A nanobody against ribosomal protein uL22

The target was uL22, a protein of the large ribosomal subunit, from an unclassified member of the Spirochaetota. The site was a largely hydrophobic patch formed by helices and adjoining loops, with acidic residues at its edge.

Target sequence: MEAKAIGKYFRISAMKLRKVINLIREMSVSDALAILKVMPNKGARIAFKVIHSARANFKDVNREVSADGLVIKSICADEAPVLKRFLPRARGRADMMRKQNAHLTVVVALPAPEEKK

Starting nanobody: QVQLQESGGGLVQPGGSLRLSCAASGFTDDIAIMGWFRQAPGKEREFVAASIPLIGKTNYADSVKGRFTISTDNAKNTVYLQMNSLNSGDTAVYYCAAAPNFSRFRNRPSKYDYWGQGTQVTVSS

Predicted complex (target, then binder):
């Protein structure tokens, strides 16, 4: 049993986003959300949103199953196409012209009852 | 780099209590988790307790649950282990450990990057 969420075109480089998500890989969803909520950076806010959405998607599909045991099965940041400057009068900063965007994909799942140790 | 220094070990009677301290210095902003391990003579180093100080999450070995409490004082970069109801099986050198990554919140020594020198705890009647 698993669920996915994808966020696209976040204004952050994939590399910066990977630095955040690498800190919380394979953690329980509840622990990861708690950590990300108190981390003071943009990548943490982005990861929080997408993980929270994946948990919400799980609950929508699996209404009679508790989401308390969810773990992050996979979490990946990919580079998105570079944004072009759209409006000269908007004073589009280098952020709009040169800053990379990222897609974030999160899969959450209940852990299988594993006997492996 | 991070340096860890344990203190508070000693001799105690069965049923007694001790409080261990571990002070961190150096680049302490690199610490995501802190934990305690112990090693009795002739045995492998074993997990005792760990904490994610940022969110107050803790984990304990089954053999110490309900008797030991890990806590932190983030202002002093110090982690504590309150040990109650001690028995002879708790006799060991206790080591403080730390790691820079939250996903290393595990019960294996290989997941921790920084180690203290250890403090001896002896429980004898």
């Amino acid at each position: 049993m698993e669920a996915k969420a994808i966020g696209k075109y976040f204004r952050i480089s994939a590399m910066k986003l990977r630095k955040v998500i690498n800190l919380i890989r394979e953690m329980s969803v509840s622990d990861a959300l708690a950590i990300l909520k108190v981390m003071p950076n943009k990548g943490a806010r982005i990861a929080f949103k997408v993980i929270h959405s994946a948990r919400a998607n799980f609950k929508d599909v699996n209404r009679e199953v508790s989401a308390d045991g969810l773990v992050i099965k996979s979490i990946c940041a990919d580079e998105a196409p570079v944004l072009k400057r759209f409006l000269p009068r908007a004073r589009g900063r280098a952020d709009m012209m040169r800053k990379q965007n990222a897609h974030l994909t999160v899969v959450v799942a209940l852990p299988a009852p594993e006997e492996k140790k | 780099q991070v340096q860890l220094q344990e203190s508070g070990g000693g001799l105690v009677q069965p049923g007694g209590s001790l409080r261990l301290s571990c002070a961190a210095s150096g680049f302490t902003d690199d610490i995501a988790i802190m934990g305690w391990f112990r090693q009795a003579p002739g045995k492998e180093r074993e997990f005792v307790a760990a904490s994610i100080p940022l969110i107050g999450k803790t984990n304990y070995a089954d053999s110490v649950k309900g008797r030991f409490t890990i806590s932190t004082d983030n202002a002093k970069n110090t982690v504590y282990l309150q040990m109650n109801s001690l028995n002879s099986g708790d006799t060991a050198v206790y080591y403080c450990a730390a790691a820079p990554n939250f996903s290393r919140f595990r019960n294996r020594p290989s997941k921790y990057d920084y180690w203290g020198q250890g403090t001896q705890v002896t429980v004898s009647s």

All structures and changes in binding described here came from computation rather than experiment. Residues are numbered sequentially along each chain, not by an antibody scheme.

In the starting model, the nanobody's CDR2 lay along a target helix, with I52 against target I35, L54 against V38, and I55 against A34 and I35. Binder K57 formed a salt bridge with target D31. In CDR3, N101 rested on target L23, F102 sat among L23, M27 and I35, and S103 made a main-chain hydrogen bond with L23.

Design 1. L54->W and I55->R, both in CDR2, sent computed binding far down from the start. The original aliphatic pair had covered target A34, I35 and V38, and the variant could not be placed reliably. A bulky indole and a charged side chain may both have been awkward on this small nonpolar surface, but their effects were not separated.

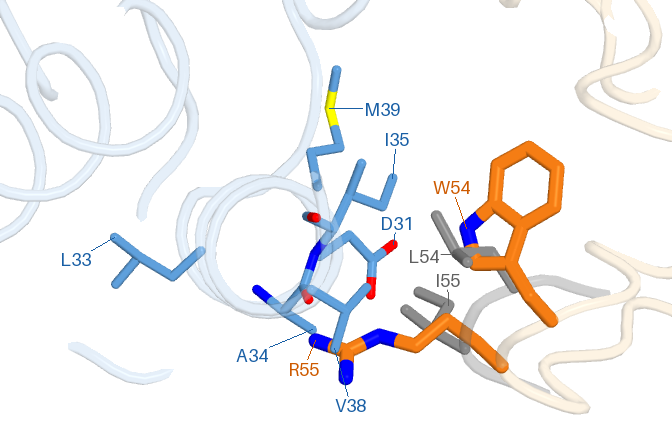
L54->W and I55->R laid onto the earlier pose, with old side chains gray, new ones orange, and target residues including A34, I35 and V38 blue. Dashes in these pictures mark polar contacts in a single prediction; the text follows the consensus of the predictions, so the two can differ.

Design 2. With F102->Y in CDR3, computed binding was essentially unchanged. Tyrosine kept the contacts with target L23, M27 and I35, and its backbone hydrogen-bonded to that of L23. The patch apparently accepted the ring and gained nothing from the hydroxyl, so the starting nanobody remained the current lead.

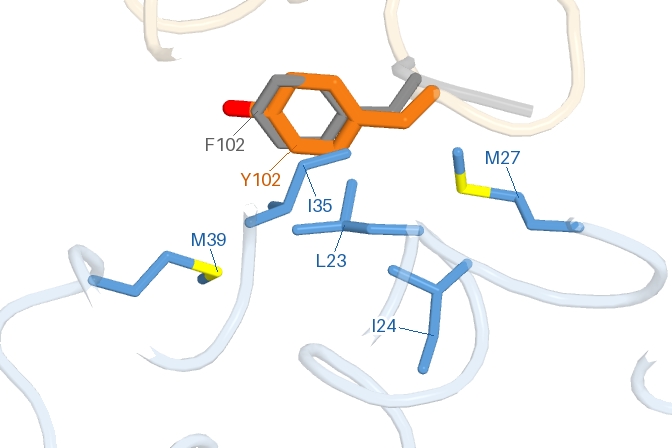
F102->Y among target L23, I24, M27, I35 and M39.

Design 3. Computed binding fell sharply with N101->D and F102->Q. These CDR3 residues had together covered target L23, M27 and I35, and no dependable pose remained. Trading the ring for an amide and putting a charge beside it probably suited those hydrophobic side chains poorly.

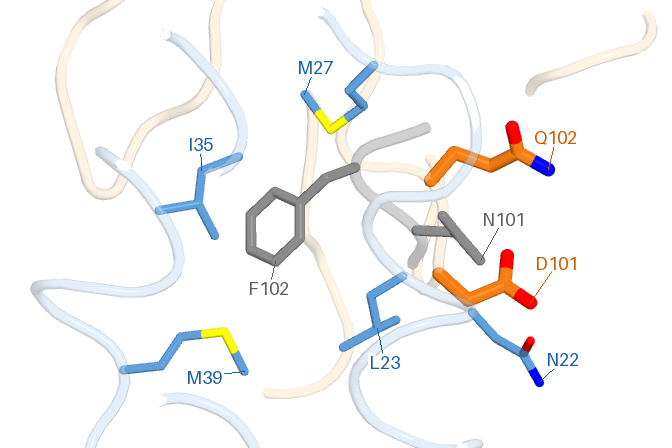
N101->D and F102->Q laid onto the earlier pose, near target N22, L23, M27 and I35.

Design 4. Pairing L54->F in CDR2 with S103->E in CDR3 brought a large drop in computed binding. Leucine had touched target V38, and serine had bonded to the backbone of target L23. Both replacements were larger and could have crowded the interface, but the uncertain model could not show which mattered.

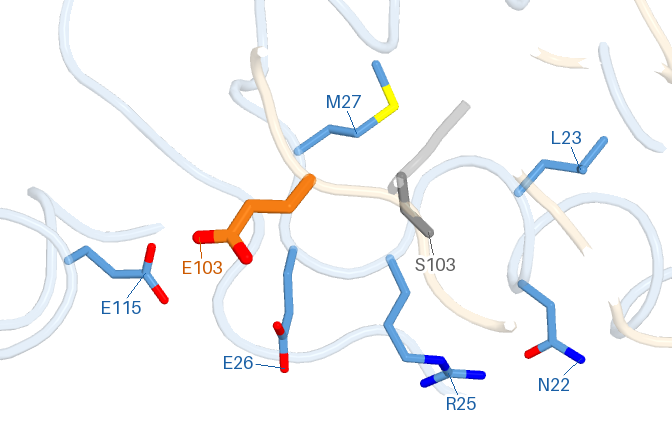
S103->E near target L23, R25, E26 and M27.

Design 5. F102->L alone took computed binding far down. Where phenylalanine had nestled among target L23, M27 and I35, leucine gave no settled arrangement. Since tyrosine had been tolerated, hydrophobicity alone seemed insufficient, and the position probably needed the reach and flat face of an aromatic ring.

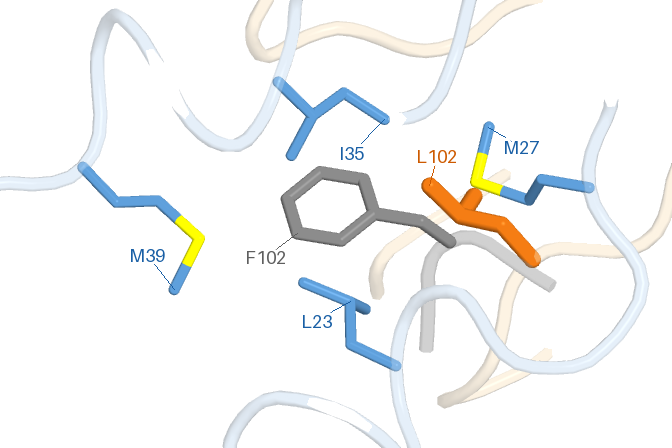
F102->L beside target L23, M27, I35 and M39.

Design 6. Computed binding went down when N101->P was combined with S103->R. The original residues flanked binder F102 and both engaged target L23, whereas the new contacts were uncertain. Proline restricts the backbone and arginine needs much more room than serine, so either could have disturbed this stretch of CDR3.

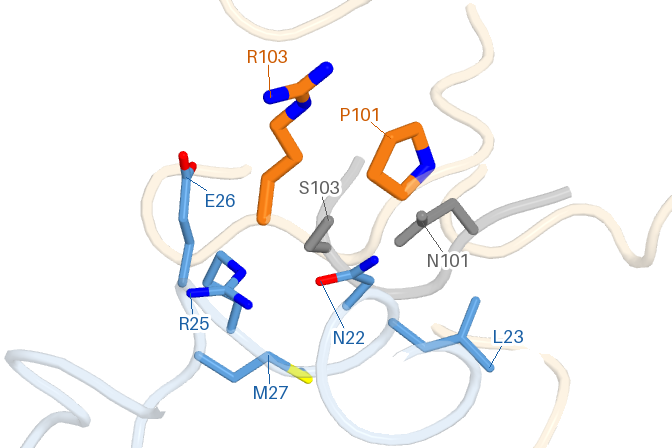
N101->P and S103->R near target N22, L23, R25 and E26.

Design 7. I52->R in CDR2 and F102->V in CDR3 lowered computed binding steeply. Both original side chains had leaned on target I35, and the variant found no convincing position. Losing the ring may have been enough, judging from design 5, although the arginine could also have contributed.

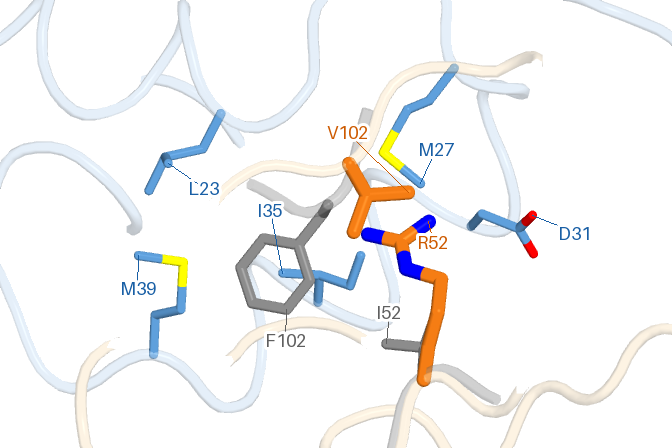
I52->R and F102->V laid onto the earlier pose, with target L23, M27, D31 and I35.

Design 8. The substitutions I55->L and S103->M left computed binding far below that of the current lead. Binder I55 had fitted against target A34 and I35, and S103 against the backbone of L23, but the variant's placement was unresolved. Altered branching at 55 or extra length at 103 might have spoiled a close fit.

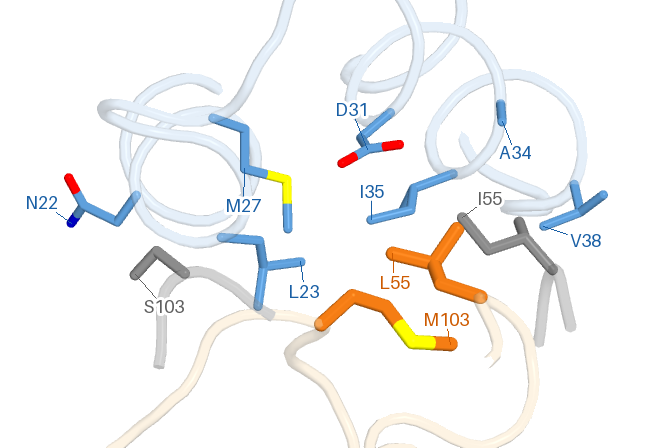
I55->L and S103->M with target L23, M27, A34 and I35.

Design 9. On its own, L54->V in CDR2 reduced computed binding. Leucine had reached target V38, and the shorter, beta-branched valine perhaps could not, though the pose was too uncertain to confirm that.

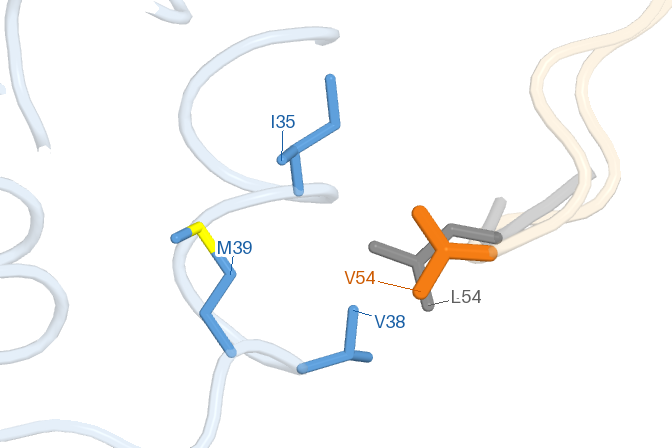
L54->V beside target I35, V38 and M39.

Design 10. L54->W together with N101->D drove computed binding far down. The original contacts, with target V38 and L23 respectively, gave way to an ill-defined complex. Each substitution had appeared in an earlier unfavorable pair, but neither was tested alone, so their separate costs remained unknown.

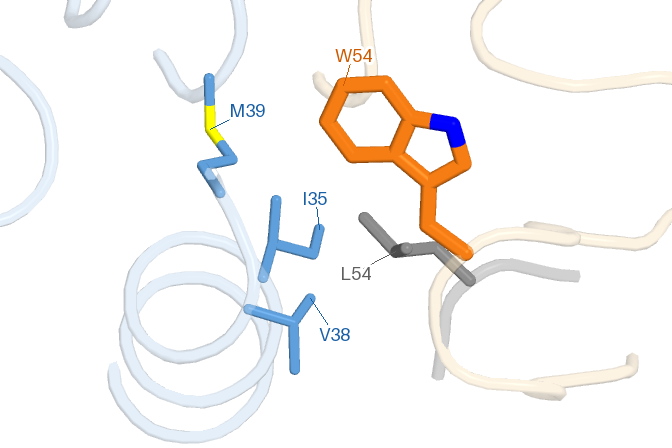
L54->W beside target I35, V38 and M39.

Design 11. With R106->K and K111->R in CDR3, computed binding went up. Binder R106 had only grazed target E26, and K106 made no consistent contact, nor did either residue at 111. The contacts did not explain the gain from this charge-preserving exchange. Both substitutions were carried forward in the current lead.

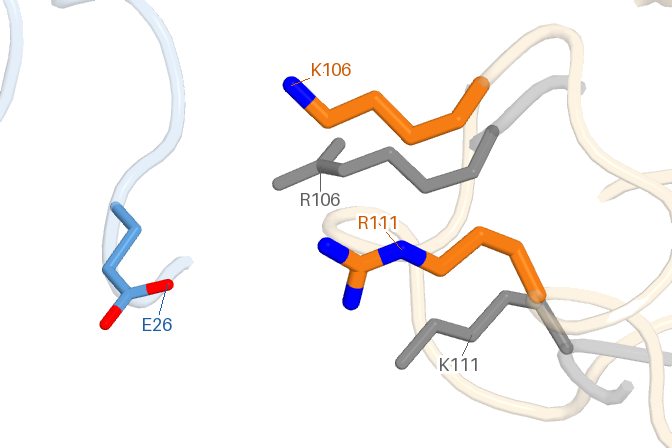
R106->K and K111->R with target E26.

Design 12. F102->N and S103->D caused a steep fall in computed binding. In the current lead, F102 lay against target L23, M27 and I35 and made the main-chain bond to L23, while S103 brushed L23, R25 and M27. The variant had no reliable pose. Loss of the ring was again a likely cause, and an aspartate near target E26 may have added repulsion.

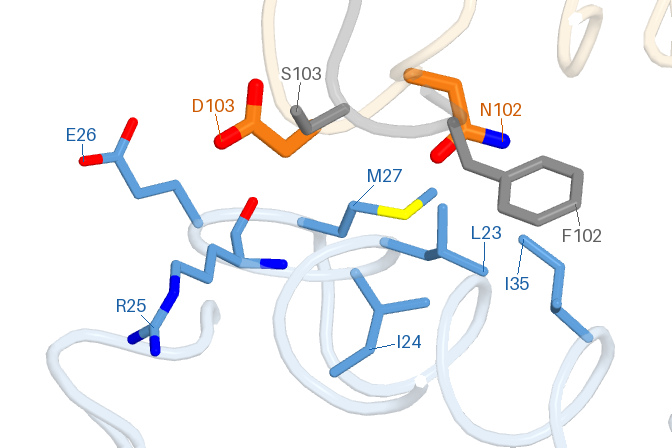
F102->N and S103->D laid onto the earlier pose, near target L23, E26, M27 and I35.

Design 13. Computed binding dropped a long way with I52->R alone. This CDR2 isoleucine made only light contact with target M27 and I35 in the current lead, yet replacing it left the complex poorly defined. A long, charged side chain was probably hard to accommodate beside that nonpolar surface.

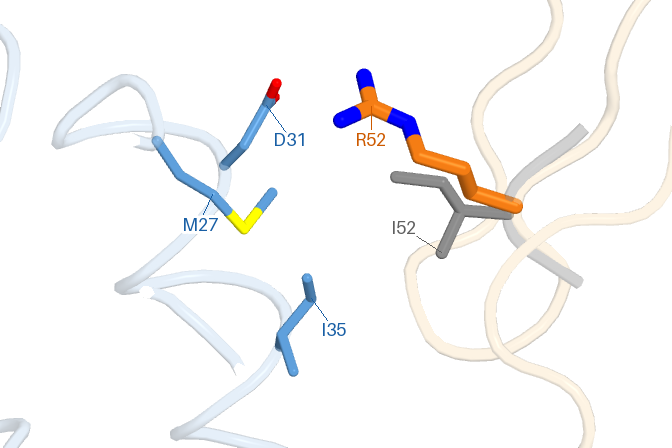
I52->R laid onto the earlier pose, near target M27, D31 and I35.

Design 14. N101->K in CDR3 sent computed binding far up. Asparagine had hydrogen-bonded to the backbone of target N22 and rested on L23, whereas lysine only skimmed both. New contacts appeared elsewhere: binder I55 met target D31, and binder S103 lay against target E26 and hydrogen-bonded to it. Releasing the local contact may have let the loops settle better, and the positive charge may have suited the site's acidic edge. This became the current lead.

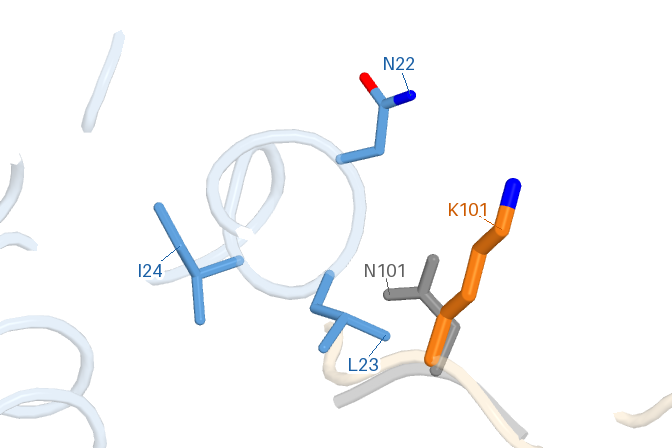
N101->K beside target N22, L23 and I24.

Design 15. Combining P100->I with R104->F in CDR3 cut computed binding severely. Proline had scarcely reached target L23, but R104 had hydrogen-bonded to the backbone of target E26, lain against V71 and formed a salt bridge with E115. No trustworthy pose emerged. Losing arginine's polar interactions was a plausible cause, though the change at 100 could not be excluded.

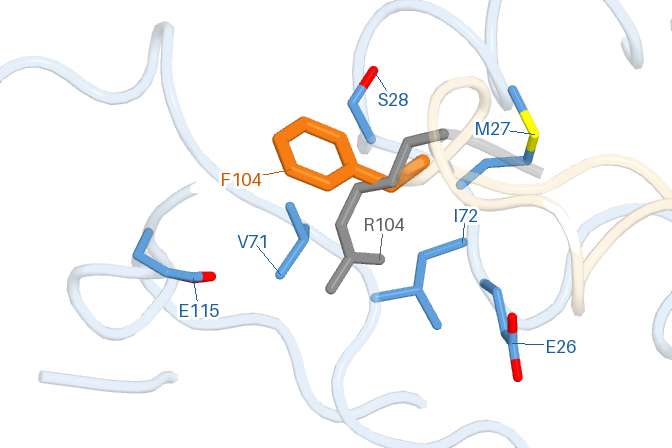
R104->F near target E26, S28, V71 and E115.

Design 16. Computed binding rose with P100->Q and K106->R, the latter restoring the starting residue. Glutamine, like proline, made only glancing contact with target L23, and R106 just reached target M27 where lysine had had no steady partner. These small differences did not account for the gain, although removing proline might have relaxed CDR3. The current lead took on both substitutions.

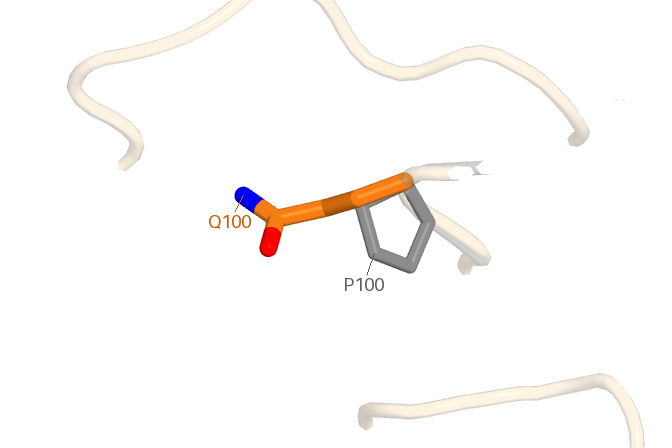
P100->Q, with no target residue close enough to be drawn.

Design 17. R108->F in CDR3 left computed binding about level. Both side chains lay against target K117, which suggested that this contact depended little on charge, since either an arginine or a ring can rest along a lysine's aliphatic stem. The substitution was not kept.

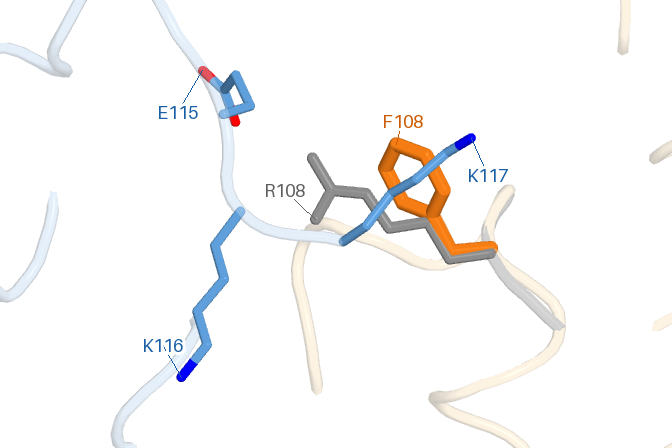
R108->F beside target E115, K116 and K117.

Design 18. After R104->H and F105->H, computed binding went far down. Binder R104 had held the backbone of target E26 and touched V71, while F105 had rested against E26. The variant could not be positioned with confidence. Histidine is shorter than arginine, mostly uncharged, and more polar than phenylalanine, so either replacement could have loosened this part of CDR3.

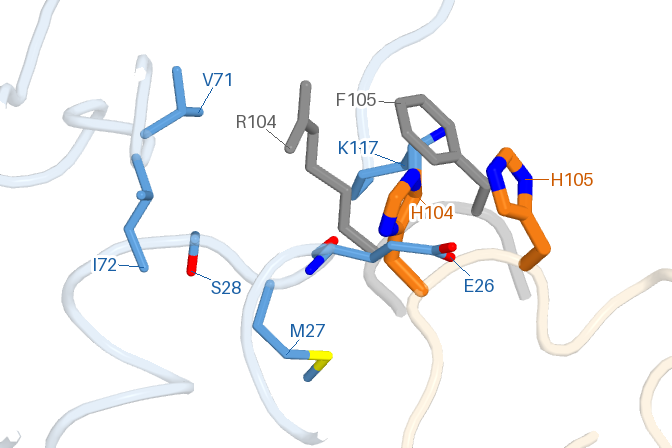
R104->H and F105->H near target E26, M27, S28 and V71.

The best design overall was design 16, with computed binding far above the start. It carried P100->Q, N101->K and K111->R, position 106 having returned to arginine.

Final nanobody: QVQLQESGGGLVQPGGSLRLSCAASGFTDDIAIMGWFRQAPGKEREFVAASIPLIGKTNYADSVKGRFTISTDNAKNTVYLQMNSLNSGDTAVYYCAAAQKFSRFRNRPSRYDYWGQGTQVTVSS

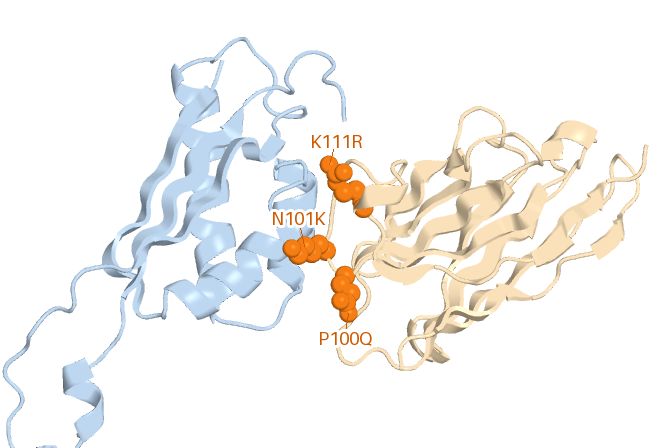
The whole final complex, with the target pale blue, the binder pale orange, and side chains that differ from the start as orange spheres.

In the confidently predicted final interface, binder F102 lay among target L23, I24, M27 and I35, with a main-chain bond to L23. In CDR2, L54 and I55 covered target A34, I35 and V38, and K57 paired with D31. Binder S103, R104, F105 and R111 gathered around target E26, with R111 making a salt bridge that had been absent when it was introduced. Binder R104 also reached target V71, and R108 met K117.

The predictions therefore favored a binder with an aromatic ring at 102, either phenylalanine or tyrosine, and the original aliphatic side chains at 52, 54 and 55. They favored lysine over asparagine at 101 and, on the evidence of paired substitutions only, glutamine at 100, a small serine at 103, arginine at 104 and 111, and phenylalanine at 105. Lysine at 57 complemented target D31 but was never varied, while position 108 accepted arginine or phenylalanine. The changes to avoid, by these predictions, were removing the ring at 102, putting arginine at 52 and shortening leucine 54, and probably also enlarging 103 or replacing the arginine at 104.